Designing a minibinder against Cas2

Our target is CRISPR-associated endoribonuclease Cas2 3.

Here is the target sequence: MILVTYDVNTVEPGGRRRLRQVAKACQDYGQRVQNSVFEVEVDPARWVALKARLEAIIDPALDSLRYYDLGANWQRRVDHVGAKPAVDLHGPLIL

And here is the starting minibinder: SRRMRKFKRLAKRLLRRIDDPDELRRAEDDITIGVKAINYMENGEGSMSKEFLKEMLADVRNGLVELARKDKKLAKEIKKFFNSLIRELD

The predicted pose of the binder on its target:
Amino acid sequence: MILVTYDVNTVEPGGRRRLRQVAKACQDYGQRVQNSVFEVEVDPARWVALKARLEAIIDPALDSLRYYDLGANWQRRVDHVGAKPAVDLHGPLIL
Amino acid sequence: SRRMRKFKRLAKRLLRRIDDPDELRRAEDDITIGVKAINYMENGEGSMSKEFLKEMLADVRNGLVELARKDKKLAKEIKKFFNSLIRELD
């Protein structure tokens, strides 16, 4: 599982388009867990495809993109039950 | 876990101190990343290097300390909390 986080500069006119495209790409491959943080659990081929797509969208002079590879066996803790994504208080912060 | 409960208390204090919507969004993102890092420390199975996990923890520490800059006591507590976690990986 990989956490993808991004910070897209929206001051410039093209920034809102890049932000929408980054979010769409992340949503196609994973699940939003916070504003600009996605969980992505895909095989290596799909990861390469997502990474290539994100890097094609990002403007490296204005934006930042970070990946945290948490490993293949990453699982949810047993102390969390129920549907956190449907909760209005940003999921992990509600404990 | 005690570490997760401590972090969540610090996170709640930080969120109550932030009025700017952009800073609030950044805090929420960094807190979420911090929760994932601490979960990995406690429950992860795998070969993530200690160096990578330290870098992840340091990224969260630096972001939250900056967001807490107007409250020196809170910023110091956040820094101390994360530095302690990083030291455990040594």

All the structures and binding effects that follow are computed rather than measured, so they may be mistaken.

We begin with I31→V, in the binder's second helix, where the isoleucine has no steady contact with the target. The replacement is predicted to destabilize the complex. The binder can no longer be placed reliably, and the contacts don't tell us why.

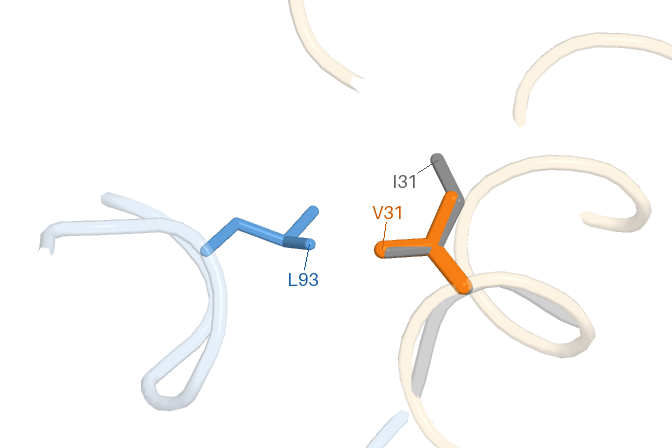
Here is I31→V near target L93, overlaid on the earlier pose, with the old side chain gray, the new one orange and target residues blue. Throughout, dashed lines are the polar contacts of just the one model drawn; a bond that most other predictions lack is treated as absent in the text.

Next comes E28→M, in the same helix. This glutamate rests against target Q34 and L93 and hydrogen-bonds to target N35. The prediction is a less stable complex, with no clear binding position. Methionine is a poor hydrogen-bond partner, so losing the link to N35 may be the cost.

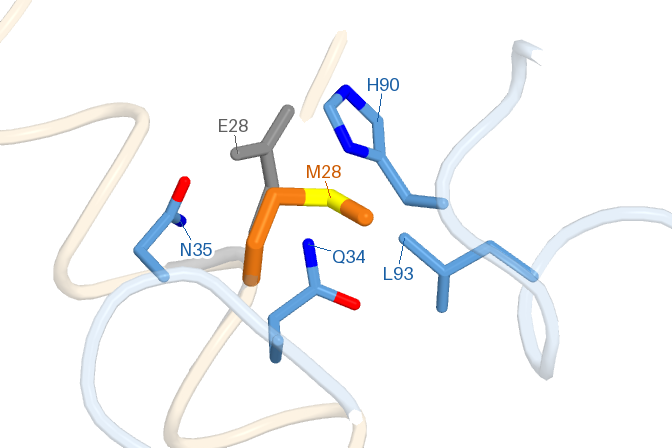
E28→M is overlaid on the earlier pose beside target Q34, N35 and L93.

In the third helix we try M56→I, at a methionine that lies against target Y68 and L70. This is expected to destabilize the complex, and the binder's placement becomes uncertain. Both side chains are hydrophobic, but isoleucine is shorter and branches near the backbone, so it may lack the reach.

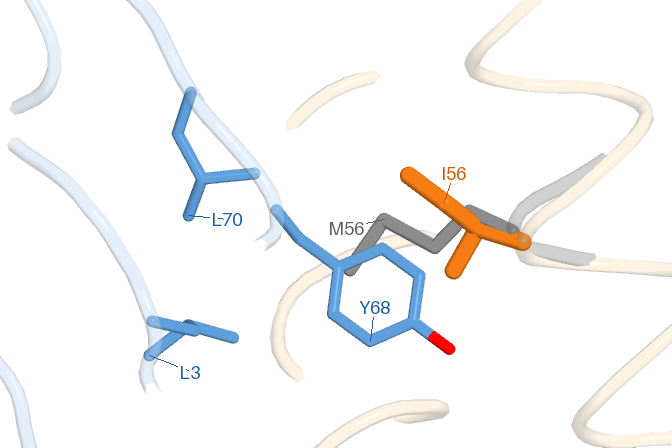
M56→I is superimposed on the earlier pose near target Y68 and L70.

Now take D29→Q, in the second helix. The aspartate hydrogen-bonds to the backbone of target N35 and S36 and to the N35 side chain, and also touches target V37. Glutamine is predicted to destabilize the complex, leaving no dependable pose. A short carboxylate probably fits this target loop in a way that a longer, neutral amide cannot.

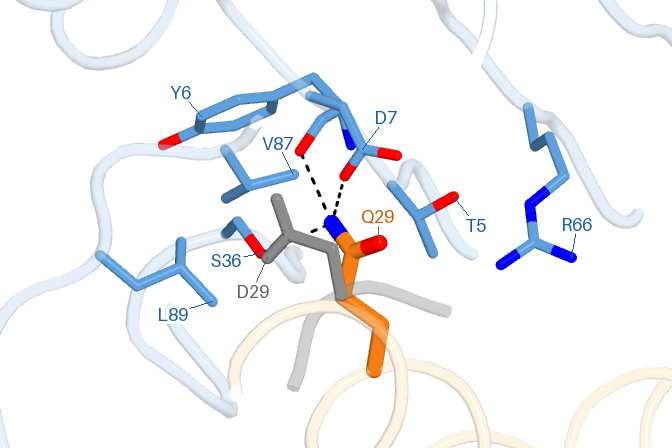
D29→Q appears with target residues including T5, D7, S36 and R66.

One turn earlier is R25→L. The arginine leans on target N35 and shares a backbone hydrogen bond with it. The modelled complex is destabilized, and its arrangement is unclear. Leucine has the same backbone groups, which suggests that the side chain's length or polarity matters.

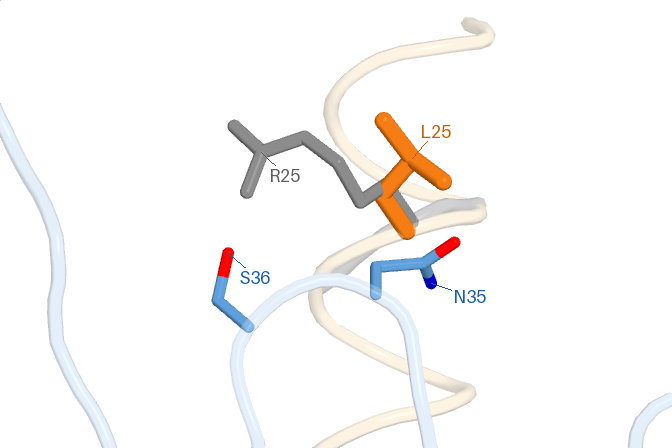
R25→L is laid onto the earlier pose next to target N35 and S36.

With M56→V we return to the methionine that meets target Y68 and L70. Valine is predicted to destabilize the complex, and no trustworthy pose emerges. Two short, branched residues have now fared alike, supporting the idea that this spot needs length and flexibility.

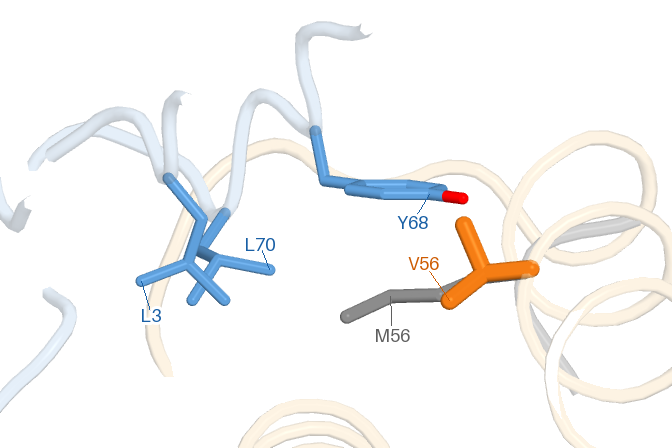
M56→V is overlaid on the earlier pose with target L3, Y68 and L70.

Still working from the starting design, we make F52→T in the third helix, where the phenylalanine presses on target Y68. This is predicted to stabilize the complex greatly, and it becomes the best design so far. Threonine still touches Y68, while binder I33 trades its contact with target Y68 for one with target L3. Perhaps removing the bulky ring lets the helices settle more comfortably against the target's strands.

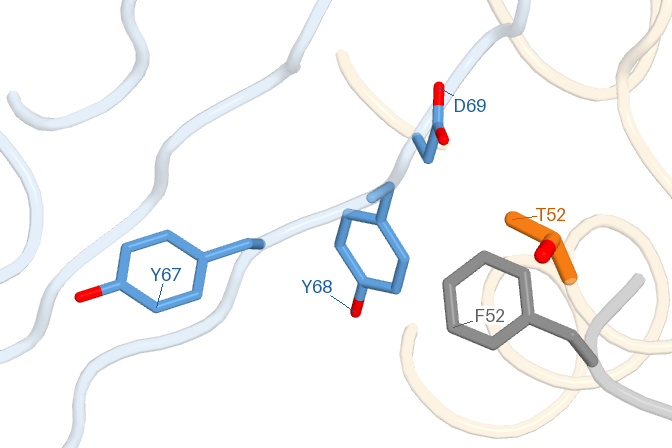
F52→T is shown beside target Y67, Y68 and D69.

On that background we combine R25→K and K36→H in the second helix with D59→M in the third. Binder R25 contacts target N35, K36 touches target L3 and V33 and forms a salt bridge with target E39, and D59 lies against target R66 and hydrogen-bonds to target Y68. Together, the replacements are predicted to destabilize the complex.

The binder shifts. Its K25 keeps the old contacts, H36 hydrogen-bonds to E39 and touches target L3 and L70, and M59 retains only R66. Binder S47 gains a hydrogen bond to target D69, but binder K12 leaves target L95, R26 loses a salt bridge to target D7, and D29 loses a hydrogen bond to target N35. The lost polar links may be responsible, though we cannot single out one replacement.

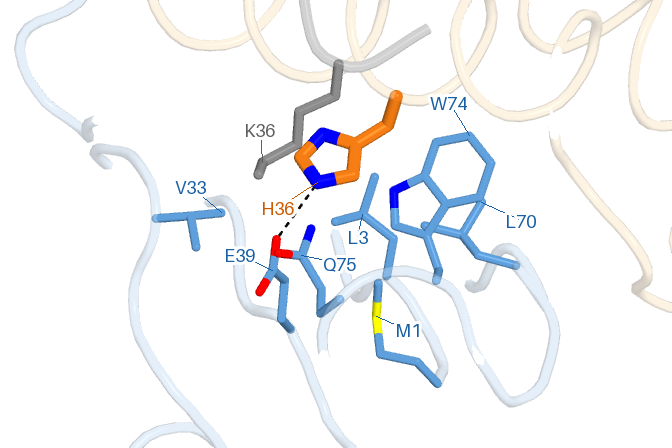
K36→H is drawn among target L3, V33, E39 and L70.

Another variant joins K12→N in the first helix, N39→W in the second and E45→F in the following loop. Binder K12 touches target L95, N39 has no steady partner, and E45 shares a backbone hydrogen bond with target R77. A large destabilization is predicted, with no reliable placement. The new aromatic rings might crowd the interface, but their effects cannot be separated from losing the lysine.

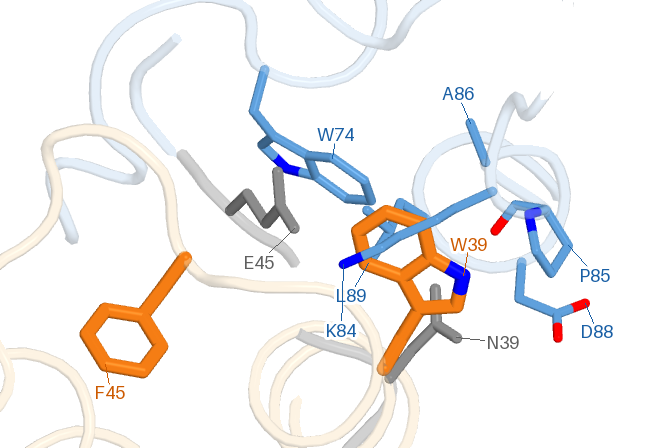
E45→F and N39→W are overlaid on the earlier pose, with target residues including W74, K84 and L89.

What about K8→E? This first-helix lysine rests on L95, the target's last residue. Reversing its charge is expected to destabilize the complex. The binder moves, and the glutamate finds no lasting contact. One possibility is repulsion from the carboxylate that ends the target chain.

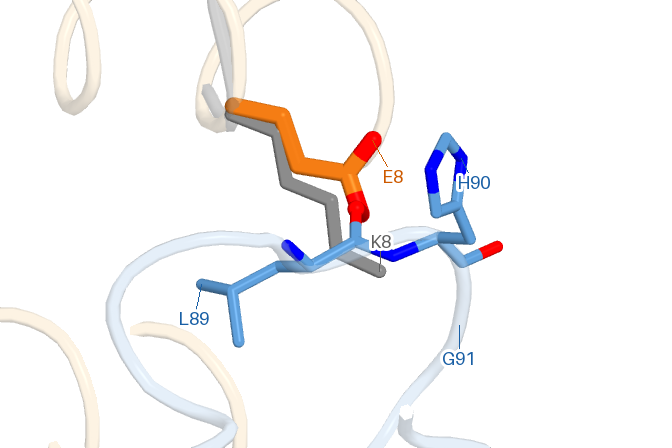
K8→E appears with target L89, H90 and G91, with the old binder laid onto the new pose.

We turn to S47→G, in the loop between the second and third helices. The serine hydrogen-bonds to the backbone of target A72. The replacement is predicted to stabilize the complex, so we carry it forward alongside T52. Glycine only grazes target G71, so contacts don't explain the gain. Its backbone freedom may let the loop adopt a more suitable shape.

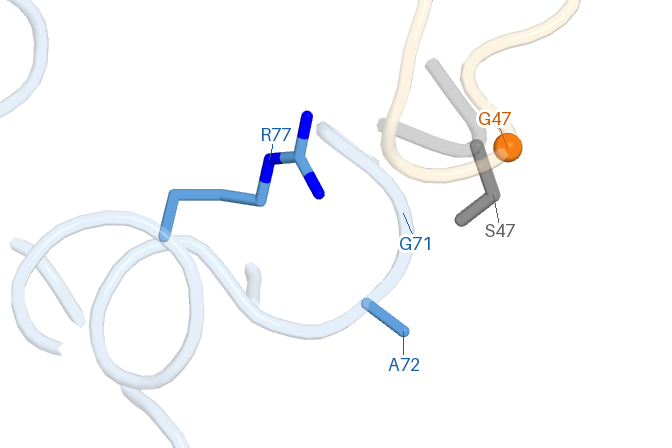
S47→G is shown near target G71, A72 and R77.

Then comes T52→K, replacing the threonine that touches target Y68. The computed complex is strongly destabilized, and the binder's position is unresolved. A long, positively charged side chain may be hard to accommodate here, although we have no firm structure to check that against.

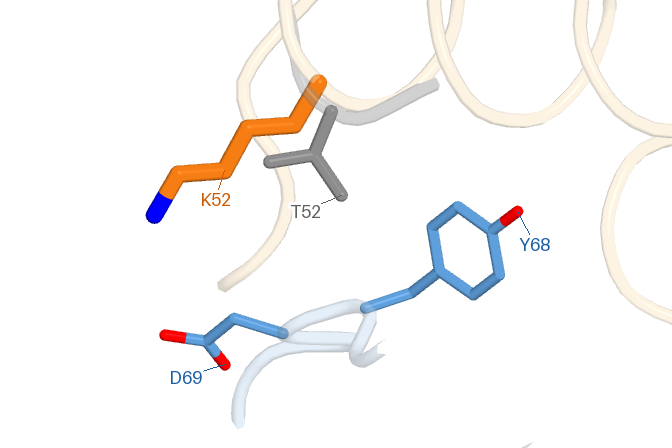
T52→K is superimposed on the earlier pose beside target Y68 and D69.

In the first helix, K12→R changes a lysine that lies against target L95. Predicted stability is essentially unchanged, and we keep the lysine. Arginine preserves the contact, while binder E45 loses a salt bridge to target R77. Either long, positive side chain seems to serve.

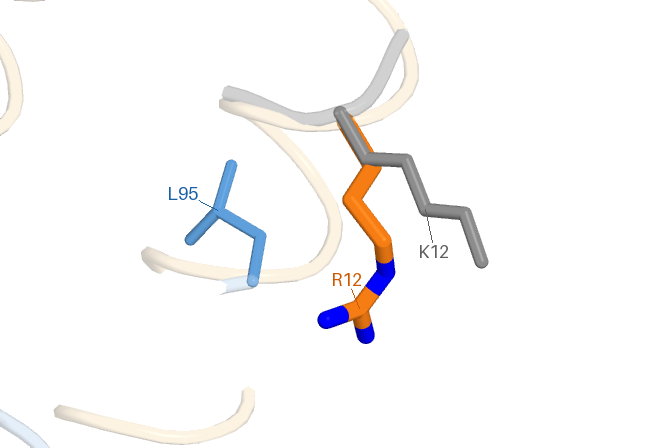
K12→R is drawn next to target L95.

Now we combine D30→Y in the second helix with T52→E and E66→K in the third. Binder D30 just brushes target R66, T52 touches target Y68, and E66 has no steady contact. This variant is predicted to stabilize the complex, and all three replacements enter the best design so far.

The new side chains do little directly: Y30 still only brushes R66, and E52 and K66 have no lasting partners. But the pose shifts. Binder M48 moves from target L70 to Y68 and forms a backbone-to-backbone hydrogen bond with target D69. Binder K36 gains target L70 while losing its packing on E39, and binder Y40 leaves target W74. The gain may come from this reseating, with no single replacement earning the credit.

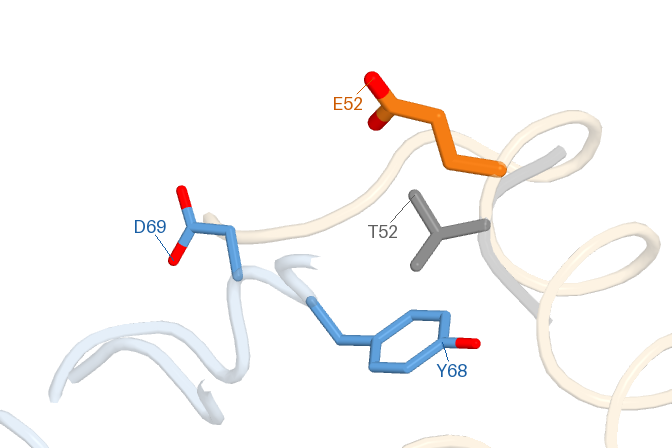
T52→E appears beside target Y68 and D69.

G47→S puts serine back in the loop, where glycine now lightly touches target D69, L70 and G71. The reversal is predicted to destabilize the complex, so glycine stays. Serine settles against D69, but binder M48 loses both its backbone bond to that residue and its contact with target Y68. Glycine is thus favored in two backgrounds, probably for the loop shape it allows.

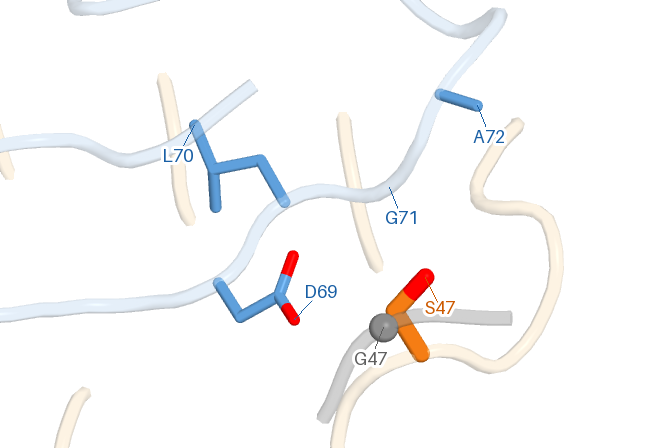
G47→S is shown along target D69, L70, G71 and A72.

Consider K36→Y, in the second helix. The lysine currently touches target L3 and L70, forms a salt bridge with target E39 and hydrogen-bonds to target H90. Tyrosine is predicted to stabilize the complex, and we keep it. It lies against target L3, V33, E39, L70 and W74 and hydrogen-bonds to E39, although binder I33 loses its contact with L3. The ring likely covers this mostly hydrophobic patch better, while its hydroxyl still gives the glutamate a partner.

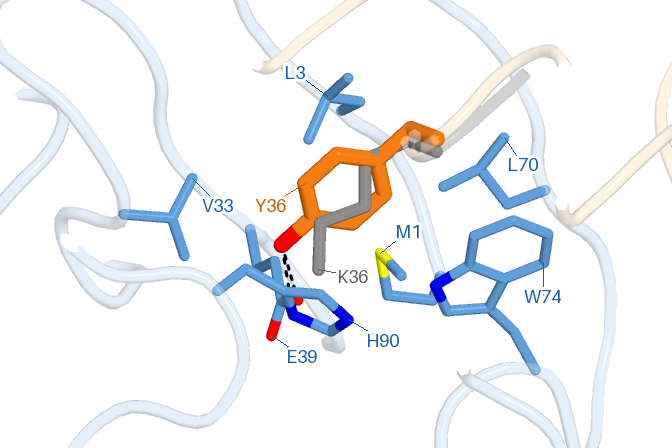
K36→Y is drawn among target L3, V33, E39, L70, W74 and H90.

Our next variant has L15→Y in the first helix, with R26→S and E28→V in the second. Binder L15 scarcely reaches target L95, R26 forms a salt bridge with target D7, and E28 touches target Q34 and hydrogen-bonds to target N35. The prediction is a strongly destabilized complex. Binder Y15 picks up target L89 and L93, and binder Y36 adds target V78, but S26 has no steady partner and V28 keeps only Q34. The extra packing apparently cannot repay the lost polar bonds, though the individual effects are unknown.

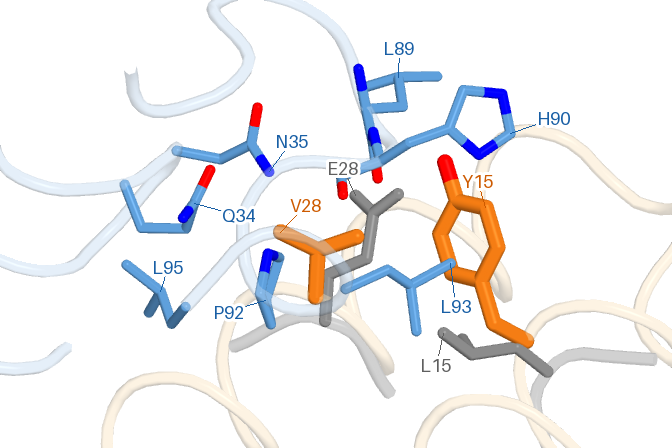
E28→V and L15→Y appear with target Q34, N35, L89, L93 and L95.

We also try K12→E, E28→M and Y36→D together. Binder K12 rests on target L95, E28 engages target Q34 and N35, and Y36 covers the patch around target L3 and E39. This combination is expected to destabilize the complex severely, and it yields no convincing pose. Aspartate would remove the ring and put a negative charge near E39, but E28→M was unfavorable alone earlier, so the blame may be shared.

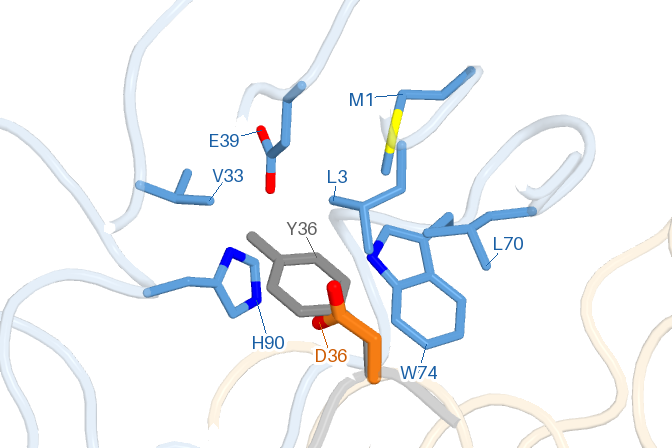
Y36→D is overlaid on the earlier pose among target L3, V33, E39, L70 and W74.

The best design overall therefore carries D30→Y, K36→Y, S47→G, F52→E and E66→K. Its modelled interface is confident, and the complex is predicted to be far more stable than at the start.

Here is its sequence: SRRMRKFKRLAKRLLRRIDDPDELRRAEDYITIGVYAINYMENGEGGMSKEELKEMLADVRNGLVKLARKDKKLAKEIKKFFNSLIRELD

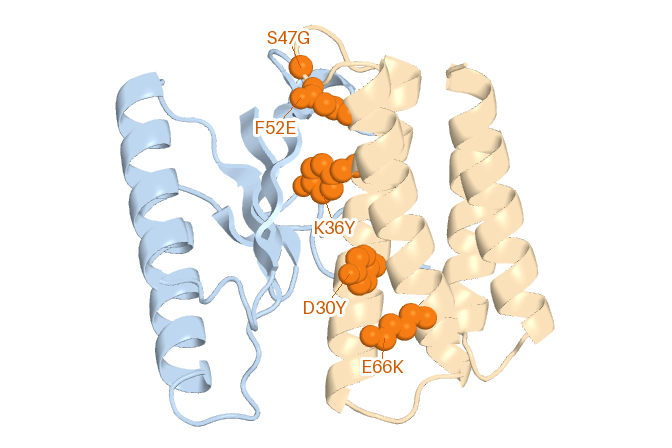
The whole final complex has the target in pale blue, the binder in pale orange and the side chains that differ from the start as orange spheres.

So what does this target want? The predictions favor a second helix with a polar stretch followed by a hydrophobic one. Binder R25, E28, D29 and T32 supply hydrogen bonds around target Q34, N35 and S36, and binder R26 pairs with target D7. Binder I33, Y36 and Y40 then cover the target's strands, with tyrosine at 36 offering both a ring and a hydrogen bond to target E39.

Around that helix, the predictions favor glycine at binder position 47, which seems to help M48 pair with the backbone of target D69, and a flexible methionine at 56 against target Y68. The favored design also keeps an aspartate at 59 for target R66 and Y68, and long, positive side chains at 8 and 12 near target L95. At binder position 52, threonine is preferred to phenylalanine or lysine, and glutamate works in the combination tried.

The same predictions argue against short, branched residues at binder position 56, valine at 31, a negative charge at 8 and probably at 36, and trading away the polar contacts around target N35 and D7 for more hydrophobic surface.